# Nanobody recognition of a plant proteasome activator subunit 4-like protein

The starting design was a 121-residue nanobody with no reliably modelled placement on its target, proteasome activator subunit 4-like from Mesangiospermae (possibly a single domain of it). All structures and outcomes here were computed, and none was tested experimentally.

Target sequence: MHLYNAWLPPPVAEETKKEKDSFRTVLNSVKNSYKPDDPDSVYSTLKWISVLELFIKAKSELYLEDVAELVQFGIELFNISQNKLYAQVRWGNLLVRVLNKYRKKLAFKVQWRPLYDTLIHTHFTRNTGPEGWRLRQRHFQTITSLVRSCRRFFPAGSALEIWNEFW

Starting nanobody: QVQLQESGGGLVQAGGSLRLSCAASGTTSTPNLMGWYRQAPGKEREFVAAIDWDGEPDYADSVKGRFTISRDNAKNTVYLQMNSLKPEDTAVYYCAVLTPVRGSGVLENYWGQGTQVTVSS

Backbone model:
């Protein structure tokens, strides 16, 4: 029987730890950009999404507790952005990427009810403004993708689960 | 109320196998997810494996290829087949279930009390 070494070789382990520590710093910056008493401050968080995506795309995995914290925070921002479609699209798409990478590993570390409640009430949203059509289409695509990524976290037989099966 | 009963832990030599079981009772429907976490002395509880209601599994990298998760929905029971066990697999293994609460449909996490797995060299 070969014993598996639980830790990486020093150069790889140091590189992985540096990446994980850098992610924590970015996550703290994202959270500091949002002011709870000013919901419009969600727009100040959007500058960090491309950086967060780079960390999520990396081959190595981040600390699961940090990823869970990002997801829980992202759900909060997604939920308060229901009338801020661009912000909701941006945070929704990030959530999709994180959930697709980490899958069931996050299931027991995140409170799903707030996201479930929002998705139940947000199926098809249309803005009446001229610029709204393209954004509304992106929003619909984001909602659809998010439902697909999260369906295993919803009650069996829920409207969201049935809807996902048609799309 | 939802109750989780774990079994199958014990002492085994390195290279050996164990099969853990966890039966969920008091649920209103088939649990959305069932899974296993583990906690070694002095360490934080870590993810091992999870499986959804249609049988799709997910594993921690450290156990892929050695552990197999499965479930029997008729019995609301999840299993963890642990092969090629190593001393570093020594931990208390906790069953976890994500399922709706009776009457509301709200999803909640439930945890078992844990079963000890000890792998000697």
């Amino acid at each position: 029987m070969h014993l598996y070494n639980a830790w990486l070789p020093p150069p790889v382990a140091e590189e992985t730890k540096k990446e994980k520590d850098s992610f924590r710093t970015v996550l703290n910056s994202v959270k500091n950009s949002y002011k709870p008493d000013d919901p419009d401050s969600v727009y100040s968080t959007l500058k960090w999404i491309s950086v967060l995506e780079l960390f999520i795309k990396a081959k190595s995995e981040l600390y699961l507790e940090d990823v869970a914290e990002l997801v829980q925070f992202g759900i909060e921002l997604f939920n308060i952005s229901q009338n801020k479609l661009y912000a909701q699209v941006r945070w929704g798409n990030l959530l999709v990427r994180v959930l697709n990478k980490y899958r069931k590993k996050l299931a027991f570390k995140v409170q799903w009810r707030p996201l479930y409640d929002t998705l139940i009430h947000t199926h098809f949203t249309r803005n009446t403004g001229p610029e709204g059509w393209r954004l509304r289409q992106r929003h619909f695509q984001t909602i659809t993708s998010l439902v697909r990524s999260c369906r295993r976290f919803f009650p069996a037989g829920s409207a969201l689960e049935i809807w996902n099966e048609f799309w | 109320q939802v109750q989780l009963q774990e079994s199958g832990g014990g002492l085994v030599q390195a290279g050996g196998s164990l099969r853990l079981s966890c039966a969920a009772s008091g649920t209103t429907s088939t649990p959305n997810l069932m899974g296993w976490y583990r906690q070694a002395p002095g360490k934080e509880r870590e993810f091992v494996a999870a499986i959804d209601w249609d049988g799709e599994p997910d594993y921690a990298d450290s156990v892929k290829g050695r552990f197999t998760i499965s479930r029997d929905n008729a019995k609301n029971t999840v299993y963890l087949q642990m092969n090629s066990l190593k001393p570093e697999d020594t931990a208390v293994y906790y069953c976890a279930v994500l399922t709706p609460v009776r009457g509301s449909g709200v999803l909640e996490n439930y945890w078992g009390q844990g079963t000890q797995v000890t792998v000697s060299s």

Residues are numbered sequentially along each chain, not by an antibody scheme. Mutations always refer to the binder, and each variant was made from, and compared with, the best design so far, the incumbent.

## CDR3 and CDR2 at the target surface

The first variant combined T99->V and G105->Y in CDR3 and was predicted to bind more tightly than the starting design. Y105 lay against the target's Y116 and S158, whereas V99 made no lasting contact. The new ring may have provided an anchor, although the two mutations were not separated. Both were carried forward.

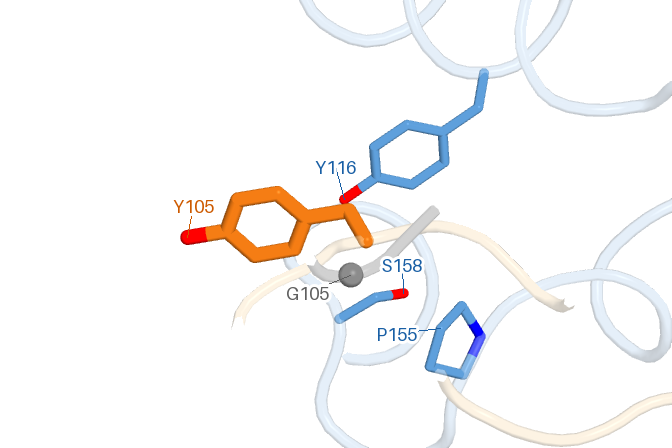
G105->Y near target Y116, P155 and S158, with the old side chain in gray, the new in orange and target residues in blue. Throughout, dashed lines are the polar contacts of just the one model drawn; the text follows the consensus of the predictions, so the two can differ.

Carrying D52->R in CDR2 and L98->M in CDR3, the binder was predicted to bind far worse than the incumbent. D52 had formed a salt bridge with target K104, and L98 had rested on target A107 and F108. The variant could not be placed reliably. An arginine facing a lysine plausibly caused repulsion, but the methionine may also have contributed.

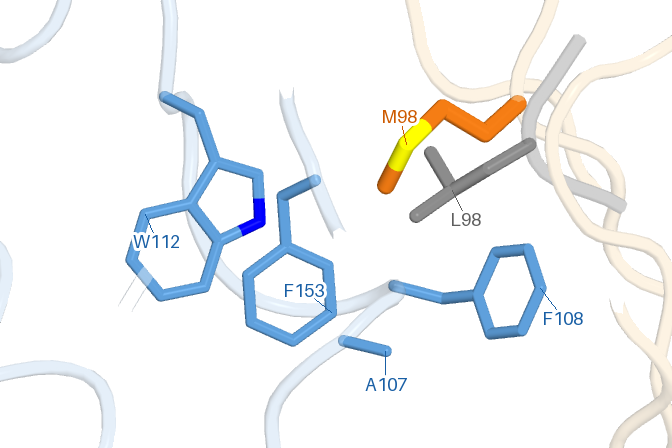
L98->M beside target A107, F108, W112 and F153.

The CDR2 pair D52->L and D58->E was strongly unfavorable in the model. Besides the D52 bridge, the incumbent had a salt bridge from D58 to target R103 and a hydrogen bond from D58 to the backbone of target K104. Leucine removed one charge and glutamate extended the other's reach, either of which could explain why the binding mode became uncertain.

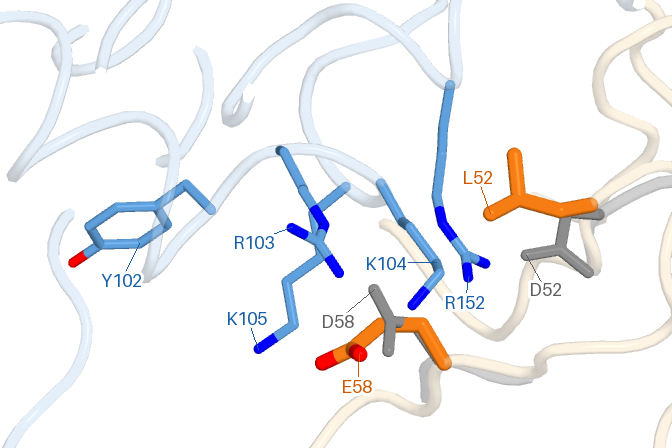
D52->L and D58->E near target R103, K104 and K105.

For the V97->M and L98->Y variant, predicted binding was far worse. V97 had only grazed target F108, while L98 had sat against both A107 and F108. No dependable complex emerged, perhaps because this nonpolar patch lacked room for larger side chains.

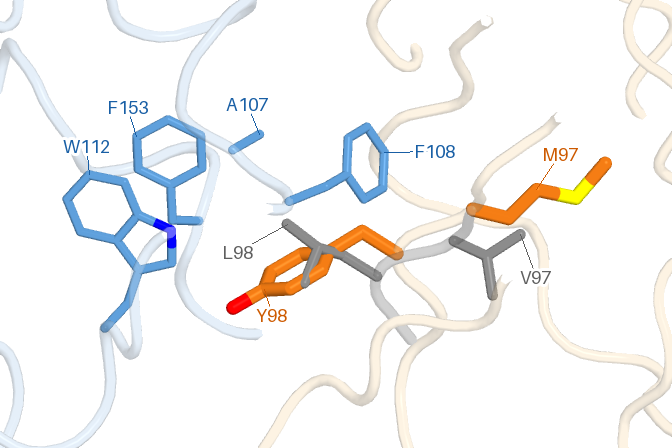
V97->M and L98->Y beside target A107, F108 and F153.

When D58->N accompanied L98->Y, the resulting binder was predicted to be much looser than the incumbent and again lacked a defined placement. Asparagine kept the shape of aspartate but not the charge that had paired with target R103. Since the tyrosine recurred, the loss could not be assigned to that charge alone.

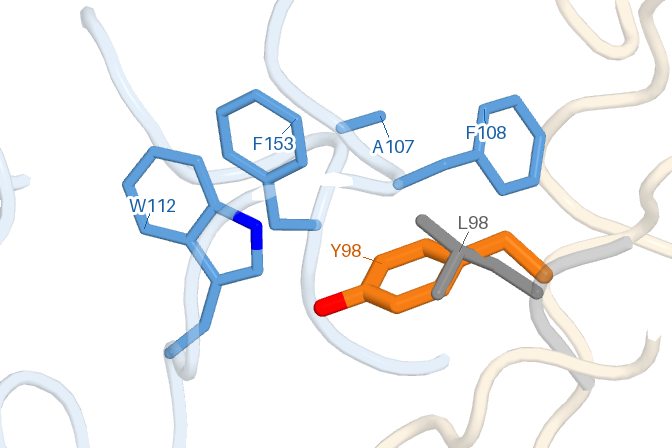
L98->Y beside target A107, F108, W112 and F153.

With only L107->F in CDR3, the binder was expected to bind far worse. L107 had nestled against target F153, F154 and P155, and the variant had no trustworthy orientation. Both side chains are hydrophobic, so the site probably selected for shape, suiting a branched leucine better than a large, flat ring.

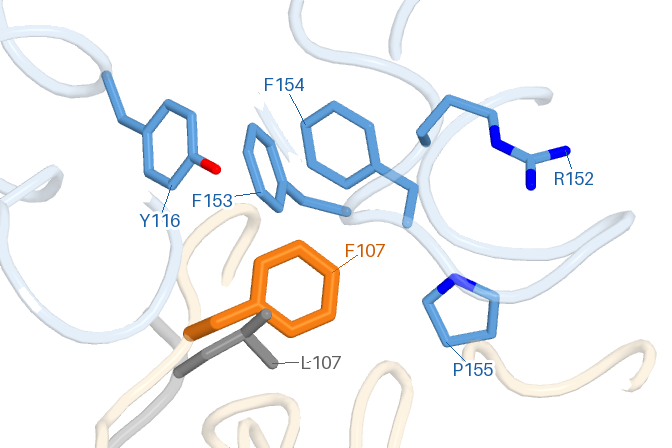
L107->F against target F153, F154 and P155.

## CDR1 and the CDR3 contacts with helical residues

L33->F in CDR1 had a favorable predicted effect and was retained. Leucine had touched target K104, F108 and F153; phenylalanine also reached A107 and R152. CDR2 rearranged as well: W53 met target R152, and salt bridges formed from D54 to target R152 and from D58 to target K105, replacing those of D52, E56 and D58 with target K104 or R103. Either the wider contact or this rearrangement could have underlain the gain.

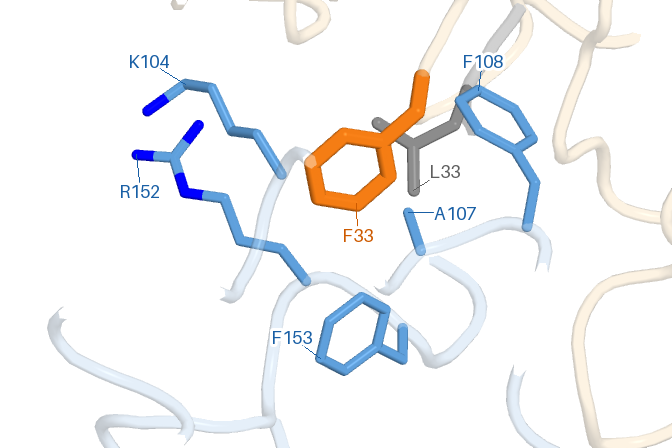
L33->F among target K104, A107, F108, R152 and F153.

For the Y105->P and N109->T variant, the modelled interface bound better, and it became the incumbent. Proline kept the contact with target Y116 and added R113 on the same helix. T109 only brushed target F108, giving up the hydrogen bond N109 had made to its backbone. Proline may also have stiffened CDR3, though its contribution was not isolated.

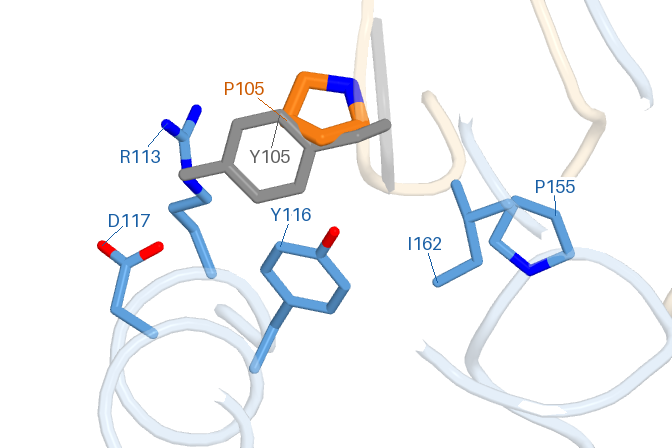
Y105->P near target R113, Y116 and P155.

Testing S29->M with P105->L gave a binder predicted to be looser than the incumbent. Position 29 in CDR1 made no stable contact in either form. L105 kept target Y116 but not R113, and neighboring V106 lost target F154, although L98 gained target F153. This was consistent with proline holding the loop in a useful shape.

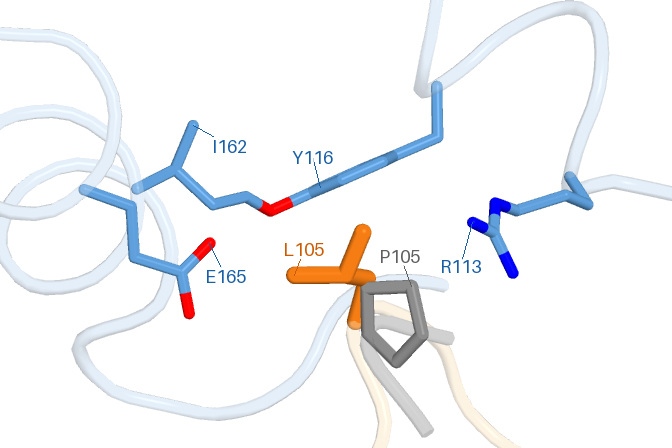
P105->L near target R113 and Y116.

## CDR2 and the basic residues

Bearing D54->R and Y59->L, the binder was predicted to bind worse. R54 still touched target R152, but a salt bridge had become a meeting of two positive charges, and W53 lost its contact with that arginine. Position 59 only skimmed target K105 before and after, making the charge reversal the likelier cause.

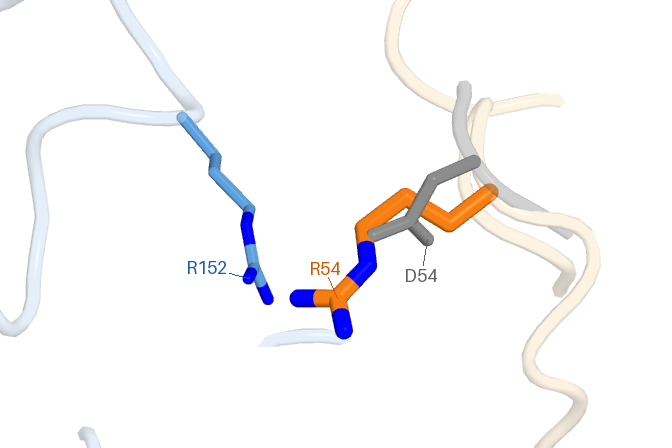
D54->R beside target R152.

D54->Y together with G103->N was also computed to be unfavorable. Tyrosine leaned on target R152 without replacing the salt bridge, and position 103 in CDR3 had no persistent contact as either residue. Both substitutions at 54 thus suggested that an acid suited this incumbent, though neither was made alone.

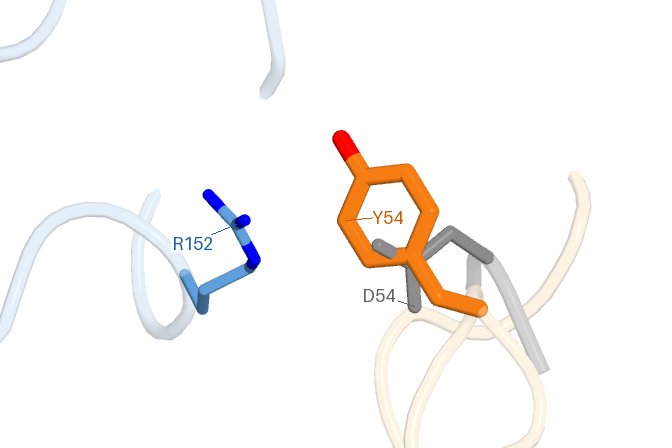
D54->Y beside target R152.

For the A50->W and D58->Y variant, predicted binding fell sharply. A50 had lain against target K104, and D58 had touched both K104 and K105, forming a salt bridge with the latter. The complex could no longer be modelled with confidence; the two bulky rings probably crowded these lysines while removing a complementary charge.

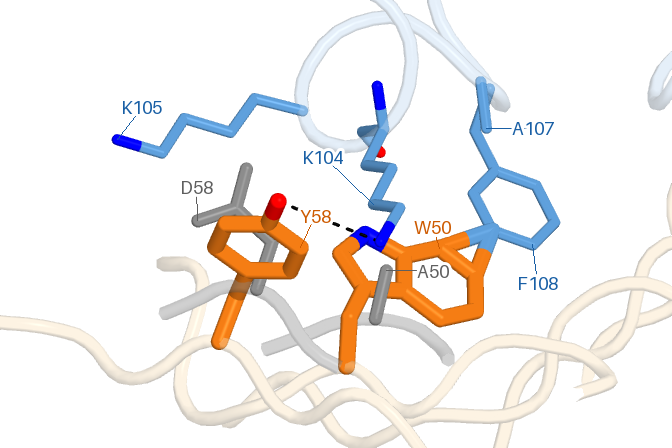
A50->W and D58->Y near target K104, K105, A107 and F108.

Combining P57->T with D58->E produced a weaker predicted binder. Position 57 remained marginal to target K104. E58 still touched both lysines but lost the salt bridge and approached the target's acidic E61. The hydrogen bond from N32 to the backbone of target F154 and the contact of A50 with target K104 also disappeared. Side-chain length therefore seemed to matter at 58, although removing the proline could have altered the loop.

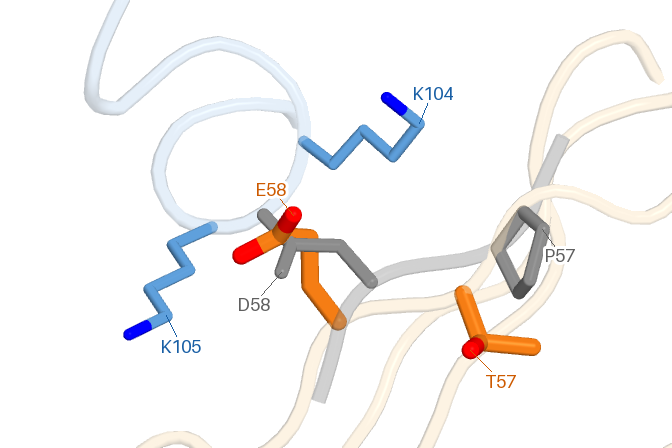
P57->T and D58->E beside target K104 and K105.

Carrying F33->I and E56->D, the binder was predicted to bind better, and both mutations were kept. Isoleucine touched the same target residues as phenylalanine. E56 had scarcely reached target K104, whereas D56 formed salt bridges with R103 and K104 and a backbone hydrogen bond to K104. D58 regained target R103 and the K104 backbone. These gains apparently outweighed the loss of the bridges from D54 to target R152 and D58 to target K105, and of the L98 contact with target A107.

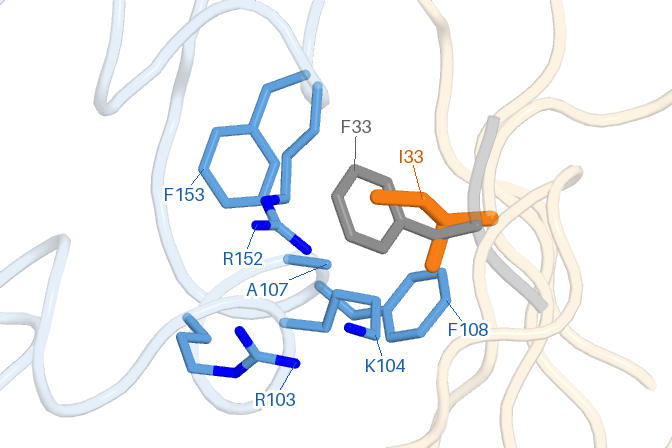
F33->I among target R103, K104, A107, F108, R152 and F153.

## CDR3 at the phenylalanine patch

L98->V alone was strongly unfavorable in the prediction. Leucine had contacted target F153; valine instead touched A107 and F108, and N32 lost its hydrogen bond to the backbone of target F154. The shorter, beta-branched residue may have shifted how the loops sat, but the contacts did not fully explain so large a loss.

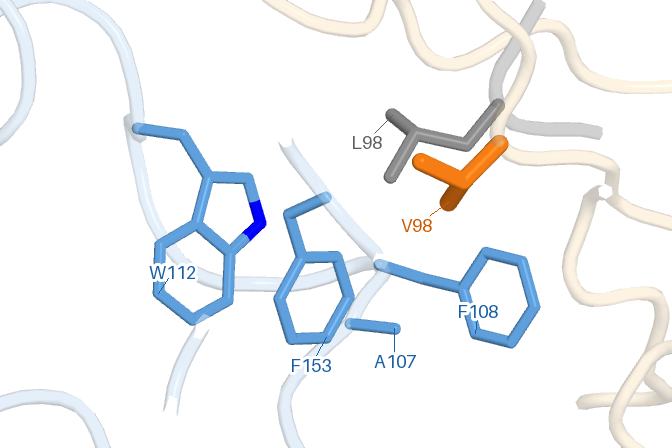
L98->V beside target A107, F108, W112 and F153.

For the T109->L variant, predicted binding was about the same, and the incumbent stood. Both residues lay against target F108, while L98 traded target F153 for A107 and F108. Extra hydrophobic bulk at 109 evidently added little.

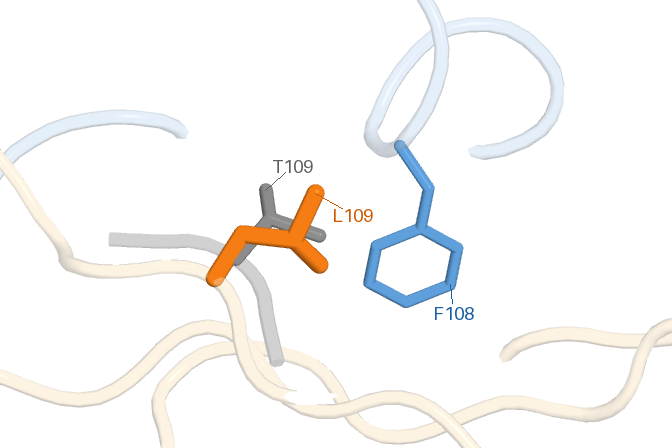
T109->L beside target F108.

## The resulting interface

The best design was the F33->I and E56->D variant, which differed from the start by L33->I, E56->D, T99->V, G105->P and N109->T. It had a confidently modelled interface and far better predicted binding than the starting nanobody.

Final nanobody: QVQLQESGGGLVQAGGSLRLSCAASGTTSTPNIMGWYRQAPGKEREFVAAIDWDGDPDYADSVKGRFTISRDNAKNTVYLQMNSLKPEDTAVYYCAVLVPVRGSPVLETYWGQGTQVTVSS

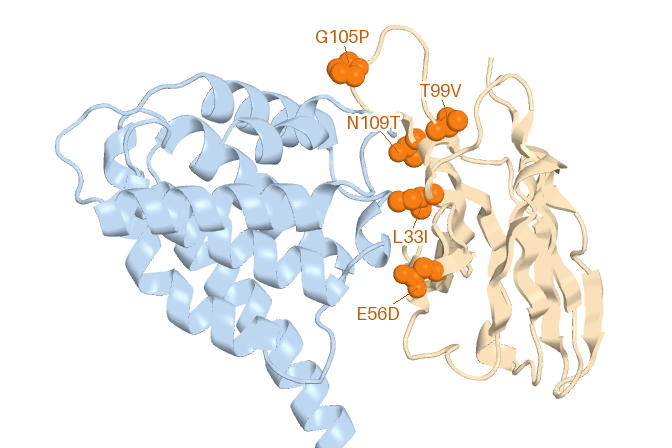
The whole final complex, with the target in pale blue, the binder in pale orange and side chains that differ from the start as orange spheres.

The predictions favored a binder that combined close-fitting nonpolar residues with short acids. The target's F108, F153, F154 and P155 were covered by binder I33, L98 and L107, with framework Y37 and W111 also meeting F108. Leucine was preferred at 98 and 107, whereas 109 accepted threonine or leucine. Target R113 and Y116 were met by binder P105 and V106. The basic R103, K104 and K105 favored an acidic CDR2, with aspartates at 56 and 58 supplying the final salt bridges and those at 52 and 54 best retained.

The predictions argued against valine at 98 and phenylalanine at 107. With less certainty, because the mutations came in pairs, they also disfavored methionine or tyrosine at 98, leucine at 105, tryptophan at 50, arginine at 52 or 54, and lengthening or neutralizing D58.